Side-chain preferences of a nanobody against an Alicyclobacillus helix-turn-helix protein

The surface covered by the nanobody lay on a helix-turn-helix protein from Alicyclobacillus. It was assembled from both ends of the target chain and combined exposed aspartates with hydrophobic side chains on helices, strands and loops. All structures and binding effects described here were computational predictions, and none was measured.

The target sequence was: MKLSLNVPVVKQFMQKKGWNERDLARHMGISYTTVYRAMRGQRGVGGLFVKKLMCVVGGDLALDDVVIDVTLLPGGNEIQDKG

The starting nanobody was: EVQLVESGGGLVQAGGSLRLFCAASGFTDSNRPTAWLRQAPGKRREWVALILSSGTTFYADSVKDRFTISRDNAKNTVSLQMNSLKPEDTAIYFCARNRPFRPALWGQGTQVTVSS

Predicted starting complex, target first:
């Protein structure tokens, strides 16, 4: 089972707040590089990342829309495991 | 144990329509993201459509403008309206619903056969 960040949904939240990725990282209390890579699919999302993100988005986004089984996403059944 | 059950499949002529339904056999939050996927004989499973908890929908290019995914929370169902069907739409159709930090919940599938 693979979980993925739903990047378009997170981008929509950031746009509504007027935040860039550095702003998101600052509010999450993590490095800009971590956010940069997560938003580009260059790393998986761990439980701590998810916890920090959900604390920042609060009730504006449902957890299920933000972190989703990759098989339910476009291309998720065409992508070979990167590990 | 909760299961998803697909229904509405069958044999239809090209150009025809079918409506598939995805229902749960027990309690589950139908507002969770739900997708339709399909698998034709000898092919890998193909993503078809997704509806998020927000109600936002996404479609594969091959079905866009022909298929419509929708949700009826009062009936605890998600449906897939399939119009202008083509023989290449022939497949077993599965619905799948996201769960927190667990593999998605899947149905057993329903056969759709489109004859020319």
């Amino acid at each position: 089972m693979k979980l993925s960040l739903n990047v378009p949904v997170v981008k929509q939240f950031m746009q509504k707040k007027g935040w860039n990725e550095r702003d998101l990282a600052r509010h999450m209390g993590i490095s800009y590089t971590t956010v940069y890579r997560a938003m580009r699919g260059q790393r998986g999302v761990g439980g701590l990342f998810v916890k920090k993100l959900m604390c920042v988005v609060g009730g504006d986004l449902a957890l299920d829309d933000v972190v989703i089984d990759v098989t339910l996403l476009p291309g998720g059944n065409e992508i070979q495991d990167k590990g | 144990e909760v299961q998803l059950v697909e229904s509405g499949g069958g044999l239809v002529q090209a150009g025809g329509s079918l409506r598939l339904f995805c229902a749960a056999s027990g309690f589950t939050d139908s507002n969770r993201p739900t997708a339709w996927l399909r698998q034709a004989p000898g092919k890998r499973r193909e993503w078809v459509a997704l509806i998020l908890s927000s109600g936002t929908t996404f479609y594969a290019d091959s079905v866009k403008d022909r298929f419509t995914i929708s949700r009826d929370n009062a009936k605890n169902t998600v449906s897939l309206q399939m119009n202008s069907l083509k023989p290449e739409d022939t497949a077993i159709y599965f619905c799948a619903r996201n769960r927190p930090f667990r593999p998605a919940l899947w149905g057993q599938g329903t056969q759709v056969t489109v004859s020319s």

Residues were numbered sequentially along each chain, without an antibody numbering scheme. In each round, a script mutated the best design so far, called the baseline, and the variant was compared with it.

Round 1 combined S53T/N98H. In the nanobody's CDR2, S53 had hydrogen-bonded to target D65 through its backbone and side chain, while N98 in CDR3 had packed against target I68 and L72 and bonded to the D69 backbone. After these mutations, the predicted affinity was higher, and the variant became the baseline. T53 kept the serine's bonds and added packing against D65, plausibly through its extra methyl group. H98 retained the D69 bond and lay against D64 and I68, while nanobody L50 picked up L72. Neither mutation was tested alone, so the credit could not be divided.

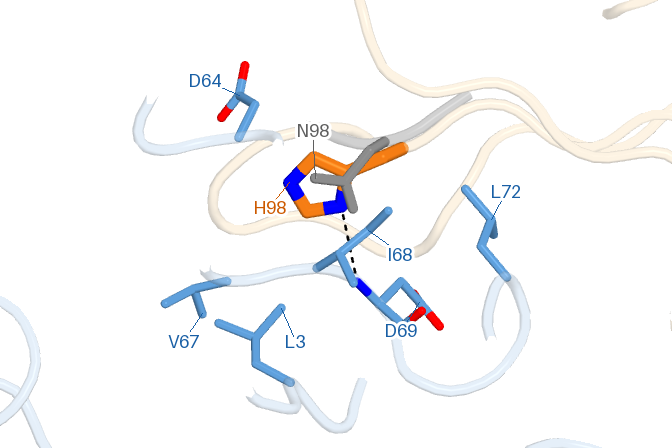
N98H near target D64, I68, D69 and L72, with the old side chain in gray, the new one in orange and target residues in blue. These views use one predicted model apiece and draw its polar contacts as dashes; a bond that most other predictions lack is treated as absent in the text.

Round 2 introduced F58L in CDR2, where the phenylalanine had rested on the target helix at P8 and V9. The change was predicted to be neutral for binding, and the baseline stood. Leucine reached only P8, and nanobody A104 stopped packing against target D69. In this background, a smaller hydrophobic side chain appeared to be an adequate substitute for the ring.

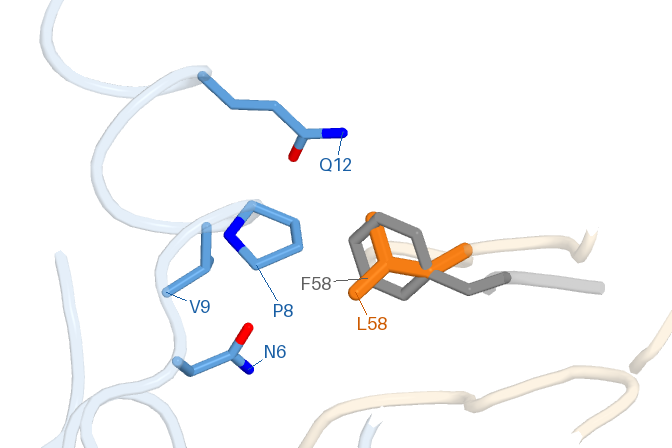
F58L beside target P8, V9 and Q12.

Round 3 tested A35F in CDR1, replacing an alanine that touched target L72. Set against the baseline, the variant was predicted to bind more weakly. The ring reached both I68 and L72, but the nanobody shifted on the target. Despite some new packing elsewhere, framework residues R45 and W47 lost their hydrogen bonds to target N77 and the L72 backbone, respectively. The space probably could not accept so large a group without displacing its neighbors.

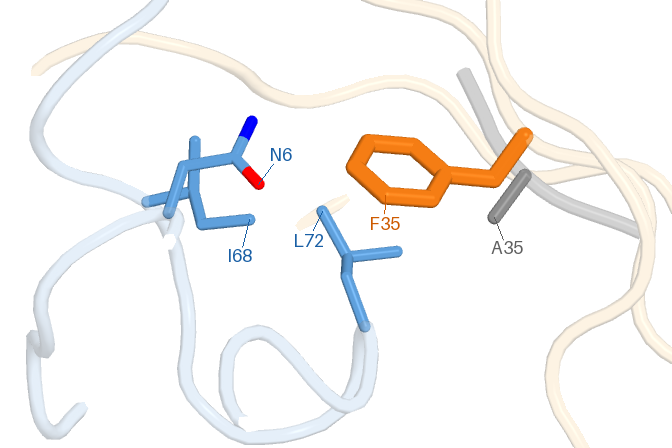
A35F beside target N6, I68 and L72.

Round 4 made T53P, at the threonine that packed against and hydrogen-bonded to target D65. The variant was modelled as a severely impaired binder, and no reliable complex emerged. Proline has neither a backbone amide hydrogen nor a hydroxyl, so it probably left the aspartate without its partners at this position.

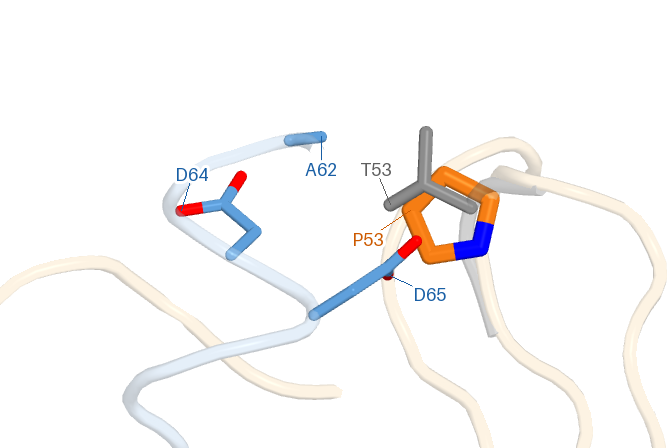
T53P laid onto the earlier design's pose, near target A62, D64 and D65.

Round 5 paired P33R/T53Y. P33 in CDR1 had sat against target D64 and I68, and T53 had held D65. The pair gave a far weaker predicted hit than the baseline, with no dependable placement on the target. Both mutations put large side chains where compact ones had fitted. Crowding was therefore plausible, although either could have been responsible.

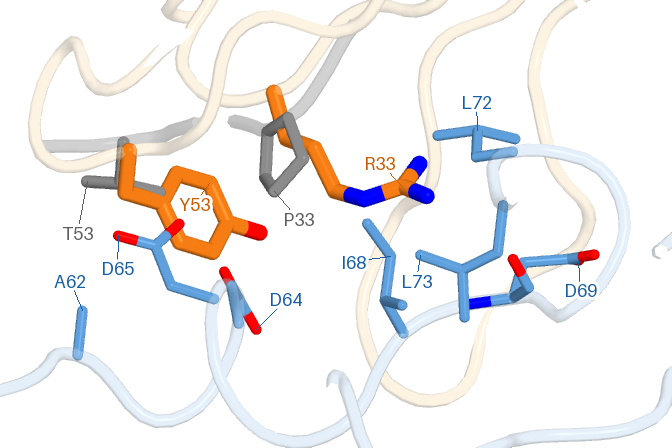
P33R/T53Y laid onto the earlier design's pose, near target D64, D65, I68 and L72.

Round 6 combined T53R/H98L, altering the partner of target D65 and the histidine that touched D64, I68 and the D69 backbone. After these mutations, the computed affinity was far lower, and the binding arrangement was uncertain. Arginine, though opposite in charge to D65, may have been too long to replace a close hydroxyl bond, and leucine has no side-chain group for hydrogen bonding. Their separate costs remained unknown.

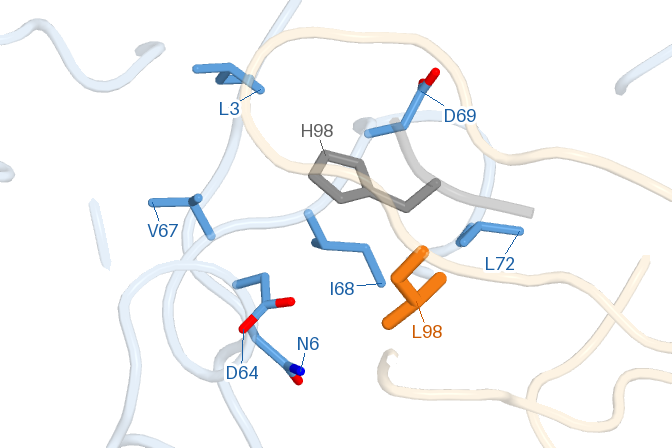
H98L among target D64, I68, D69 and L72.

Round 7 introduced L52H/P103F. L52 in CDR2 had packed against target V9 and D65, whereas P103 in CDR3 had only grazed M1 and D69. The combination was predicted to be strongly destabilizing for binding and yielded no trustworthy complex. A polar ring may have suited the V9 contact poorly, but the added bulk at position 103 could also have contributed.

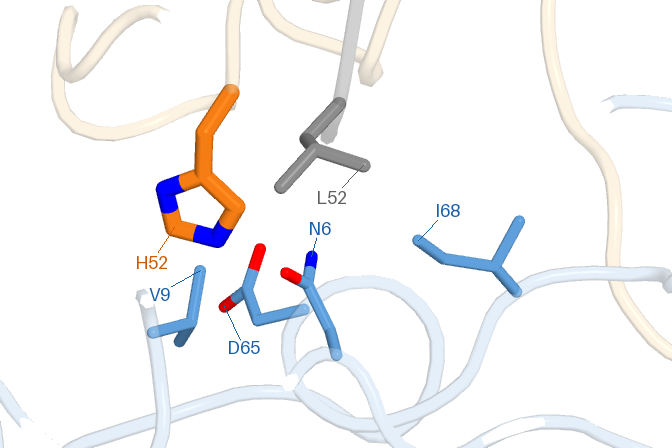
L52H beside target V9, D65 and I68.

Round 8 made L52P, again replacing the leucine that lay against target V9 and D65. Relative to the baseline, the variant was expected to bind more weakly. Proline kept V9 but lost D65. Nanobody T56 gained contact with target Q12, including a hydrogen bond, while L50 and A104 lost their packing on target L72 and D69, respectively. Proline apparently preserved some nonpolar contact without supplying leucine's reach.

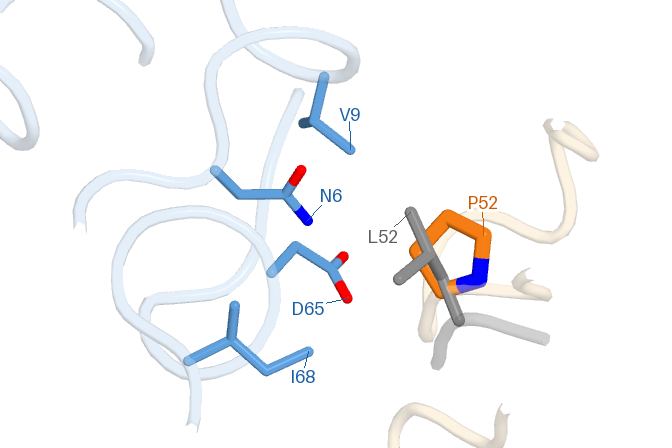
L52P beside target V9, D65 and I68.

Round 9 tested P33Y, at the proline resting on target D64 and I68. The prediction was for an impaired binder. Tyrosine packed against target D65, I68 and L72 and hydrogen-bonded to N6 and the L72 backbone. Other contacts rearranged, however: nanobody A35 lost L72, and although W47 found a backbone bond to target N77, the original bonds of R45 and W47 disappeared. As with A35F, a large ring seemed to gain its contacts at the expense of the surrounding fit.

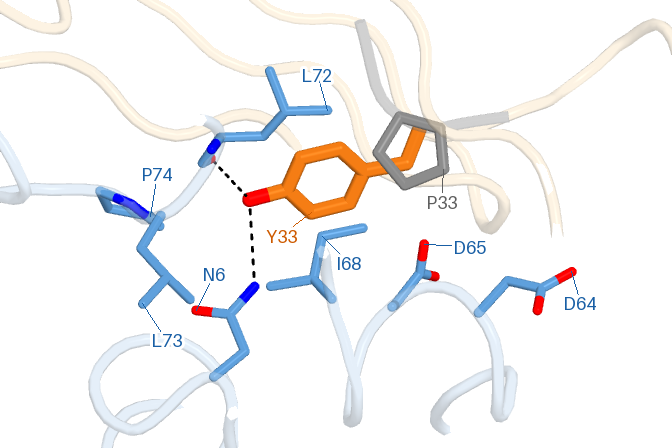
P33Y among target N6, D64, D65, I68 and L72.

Round 10 introduced S54R in CDR2, where the serine had bonded through its backbone to target D65. The variant was a stronger predicted hit and became the baseline. In place of that bond, R54 formed one to the backbone of target D60. Its long side chain probably brought an adjacent target loop within reach, and its positive charge may have suited the acidic surroundings, although no salt bridge appeared.

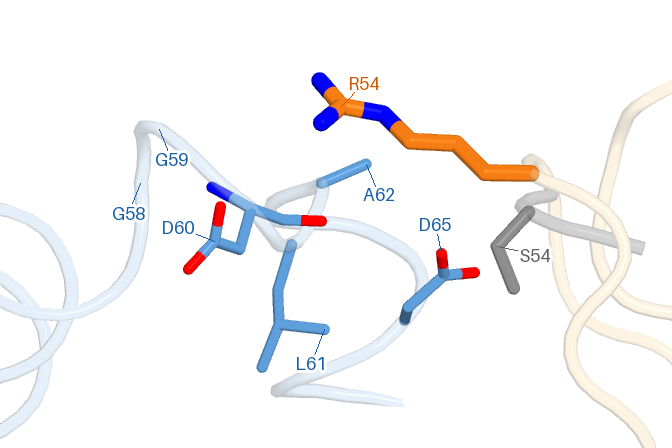
S54R near target G58, D60, A62 and D65.

Round 11 made R32P in CDR1, replacing an arginine that formed a salt bridge with target D64. After this mutation, the predicted affinity was lower. Proline made no persistent target contact, and nanobody H98 and W106 lost their respective contacts with the target D69 backbone and T71. The salt bridge may thus have helped seat the wider interface, though proline could also have altered the loop's shape.

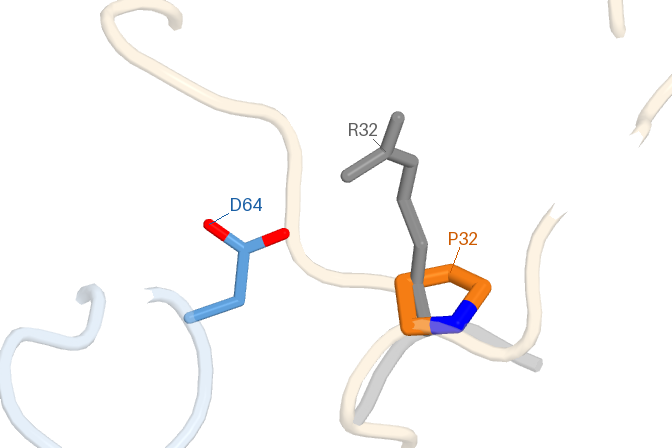
R32P beside target D64.

Round 12 paired F58Y/P103E. In this baseline, F58 covered target P8, V9 and Q12, while P103 lay at the margin of M1 and D69. The pair was computed to be strongly destabilizing for binding. Tyrosine retained only P8, and glutamate packed against M1. The added hydroxyl may have fitted poorly against the helix, or the new negative charge may have been unfavorable near D69; this round could not distinguish the two.

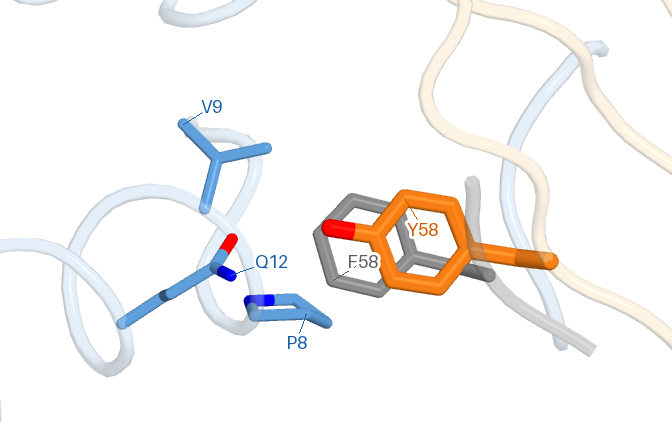
F58Y beside target P8, V9 and Q12.

Round 13 tested P103G alone, at the proline that brushed target M1 and D69. The variant and the baseline were predicted to bind about equally, so the mutation was not retained. Glycine remained just as peripheral, and nanobody R45 gained packing against target N77. The proline ring evidently contributed little to the modelled interface.

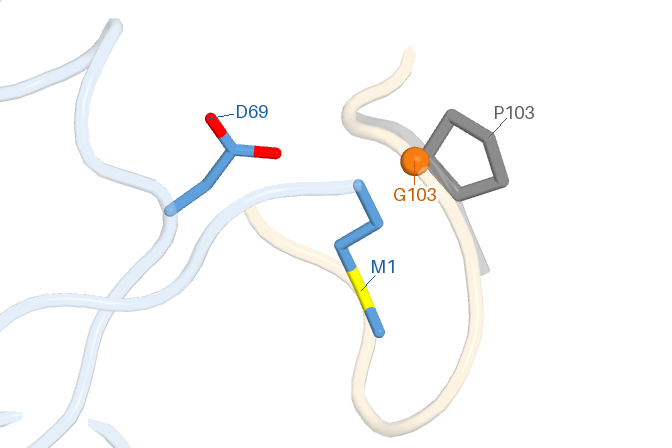
P103G near target M1 and D69.

Round 14 combined R99Q/P103W in CDR3. R99 had no lasting target contact, and P103 only skimmed target M1 and D69. The variant was modelled as an impaired binder. Glutamine likewise stayed off the target, while tryptophan packed against M1. These contacts did not explain the decline, which could not be assigned to either mutation.

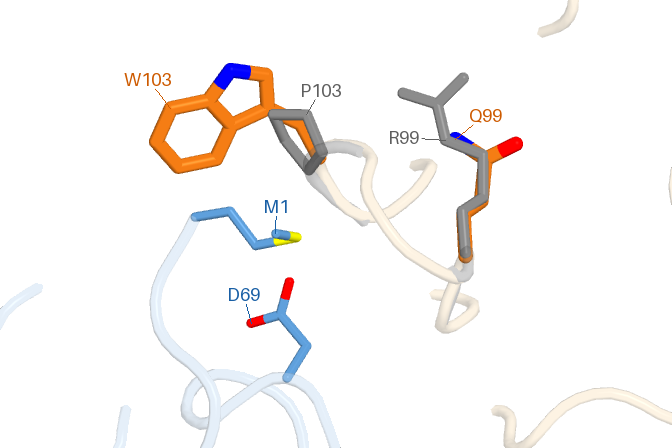
R99Q/P103W with target M1 and D69.

Round 15 introduced A96W at the base of CDR3, where alanine had made only a glancing contact with target L72. The result was a far weaker predicted hit than the baseline, without a credible bound arrangement. Tryptophan probably needed more room than the site offered, whether against the target or within the nanobody itself.

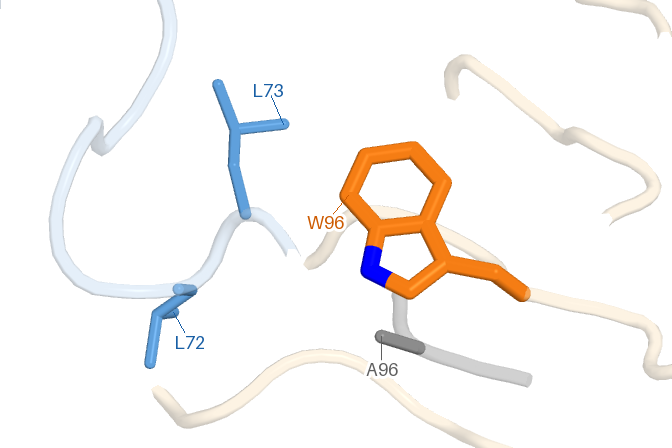
A96W near target L72 and L73.

Round 16 made P33N, replacing the proline packed against target D64 and I68. After this mutation, the computed affinity was far lower, and the complex could not be placed reliably. Since asparagine is fairly small, bulk alone could not account for the behavior of this position. Taken with P33Y, the result suggested a need for proline's compact nonpolar surface, its restraint of the loop, or both.

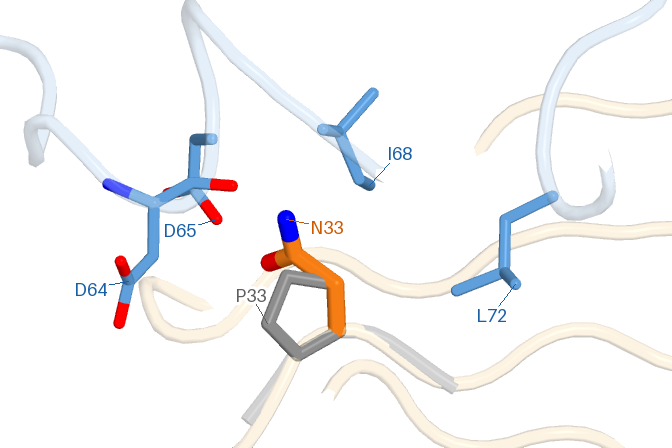
P33N laid onto the earlier design's pose, near target D64, D65 and I68.

Round 17 tested L52N, at the leucine contacting target V9 and D65. The change was predicted to be strongly destabilizing for binding and left the pose in doubt. Asparagine is roughly similar to leucine in shape but polar, which pointed to a requirement for hydrophobic contact. That reading also fitted the milder loss with proline and the outcome of the histidine-containing pair.

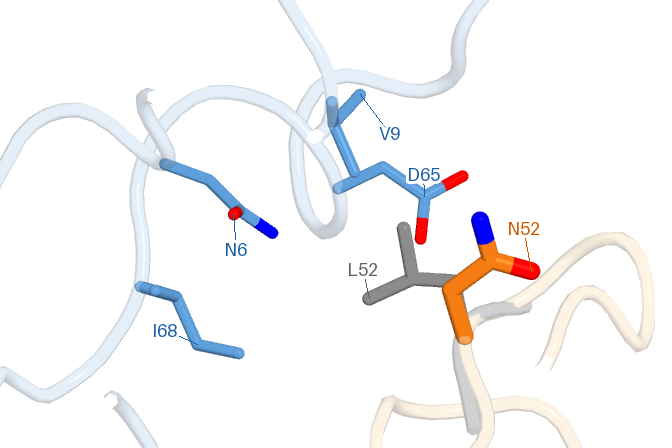
L52N beside target V9, D65 and I68.

Round 18 introduced L50A in CDR2, where leucine had packed against target L72. Compared with the baseline, the variant was expected to bind far more weakly. Alanine scarcely reached L72. Nanobody H98 gained contact with that residue, and T53 moved its packing from target D65 to A62, but these adjustments apparently could not make up for the missing hydrophobic bulk.

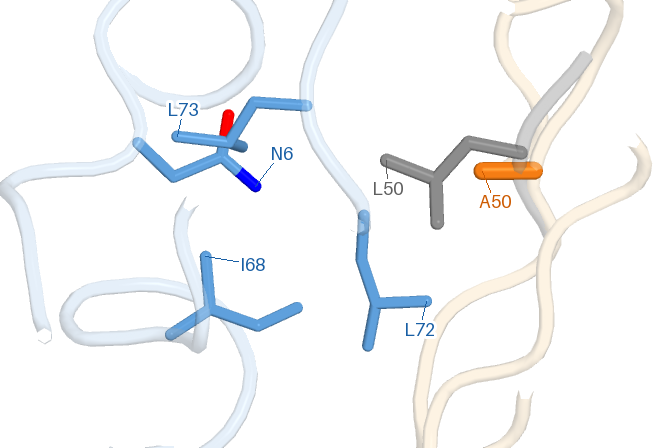
L50A near target I68, L72 and L73.

Round 19 returned to F58L, now in the baseline carrying R54, where phenylalanine touched target P8, V9 and Q12. The variant was predicted to be a greatly improved binder and became the baseline. Leucine kept all of those contacts. Nanobody L50 gained target I68, T53 traded its packing on D65 for A62, and R54 bonded to the backbone of target G58. The smaller side chain may have let CDR2 settle into a position that favored the arginine. Because F58L had been neutral in round 2, its predicted benefit appeared to depend on S54R.

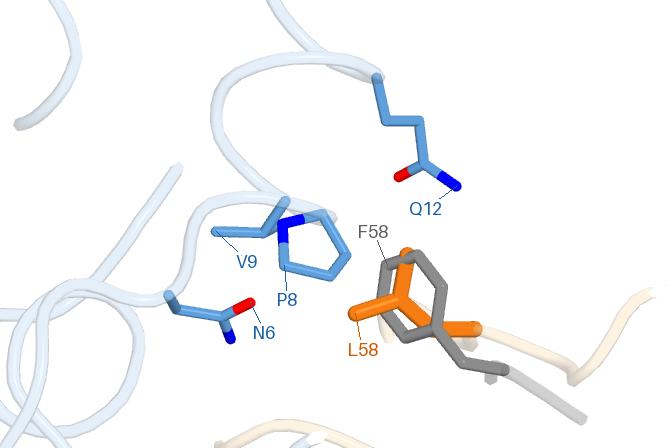
F58L beside target N6, P8, V9 and Q12.

The best design overall carried S53T/S54R/F58L/N98H. It was predicted to bind far better than the starting nanobody, and its interface was modelled with confidence.

Its sequence was: EVQLVESGGGLVQAGGSLRLFCAASGFTDSNRPTAWLRQAPGKRREWVALILTRGTTLYADSVKDRFTISRDNAKNTVSLQMNSLKPEDTAIYFCARHRPFRPALWGQGTQVTVSS

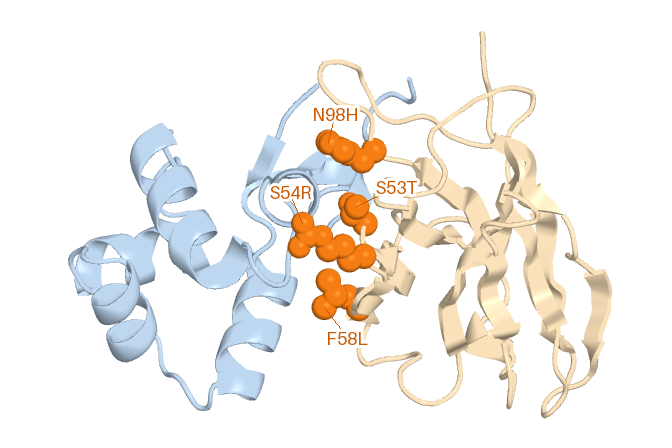
The whole final complex, with the target in pale blue, the nanobody in pale orange and the side chains that differ from the start as orange spheres.

Taken together, the predictions favored a nanobody that met the target's aspartates with well-placed polar groups. These were arginine at 32 for the salt bridge to target D64, a small hydroxyl-bearing residue with a free backbone amide at 53 for D65, and arginine at 54 for the loop spanning target G58 to A62. Histidine at 98 and the backbone of A104 secured target D69, although histidine's advantage was seen only together with S53T.

The hydrophobic surface favored close-fitting side chains of moderate size. Around target I68 and L72, the preferred nanobody residues were proline at 33, alanine at 35 and leucine at 50, flanked by framework W47 and W106. The helix bearing target P8, V9 and Q12 favored leucine at 52 and, once R54 was present, at 58. The predictions argued against large rings at nanobody positions 33, 35 and 96, polar replacements at 33 and 52, proline at 32, 52 or 53, and truncation at 50. Position 103 tolerated glycine, and no variant that enlarged it gave a predicted gain.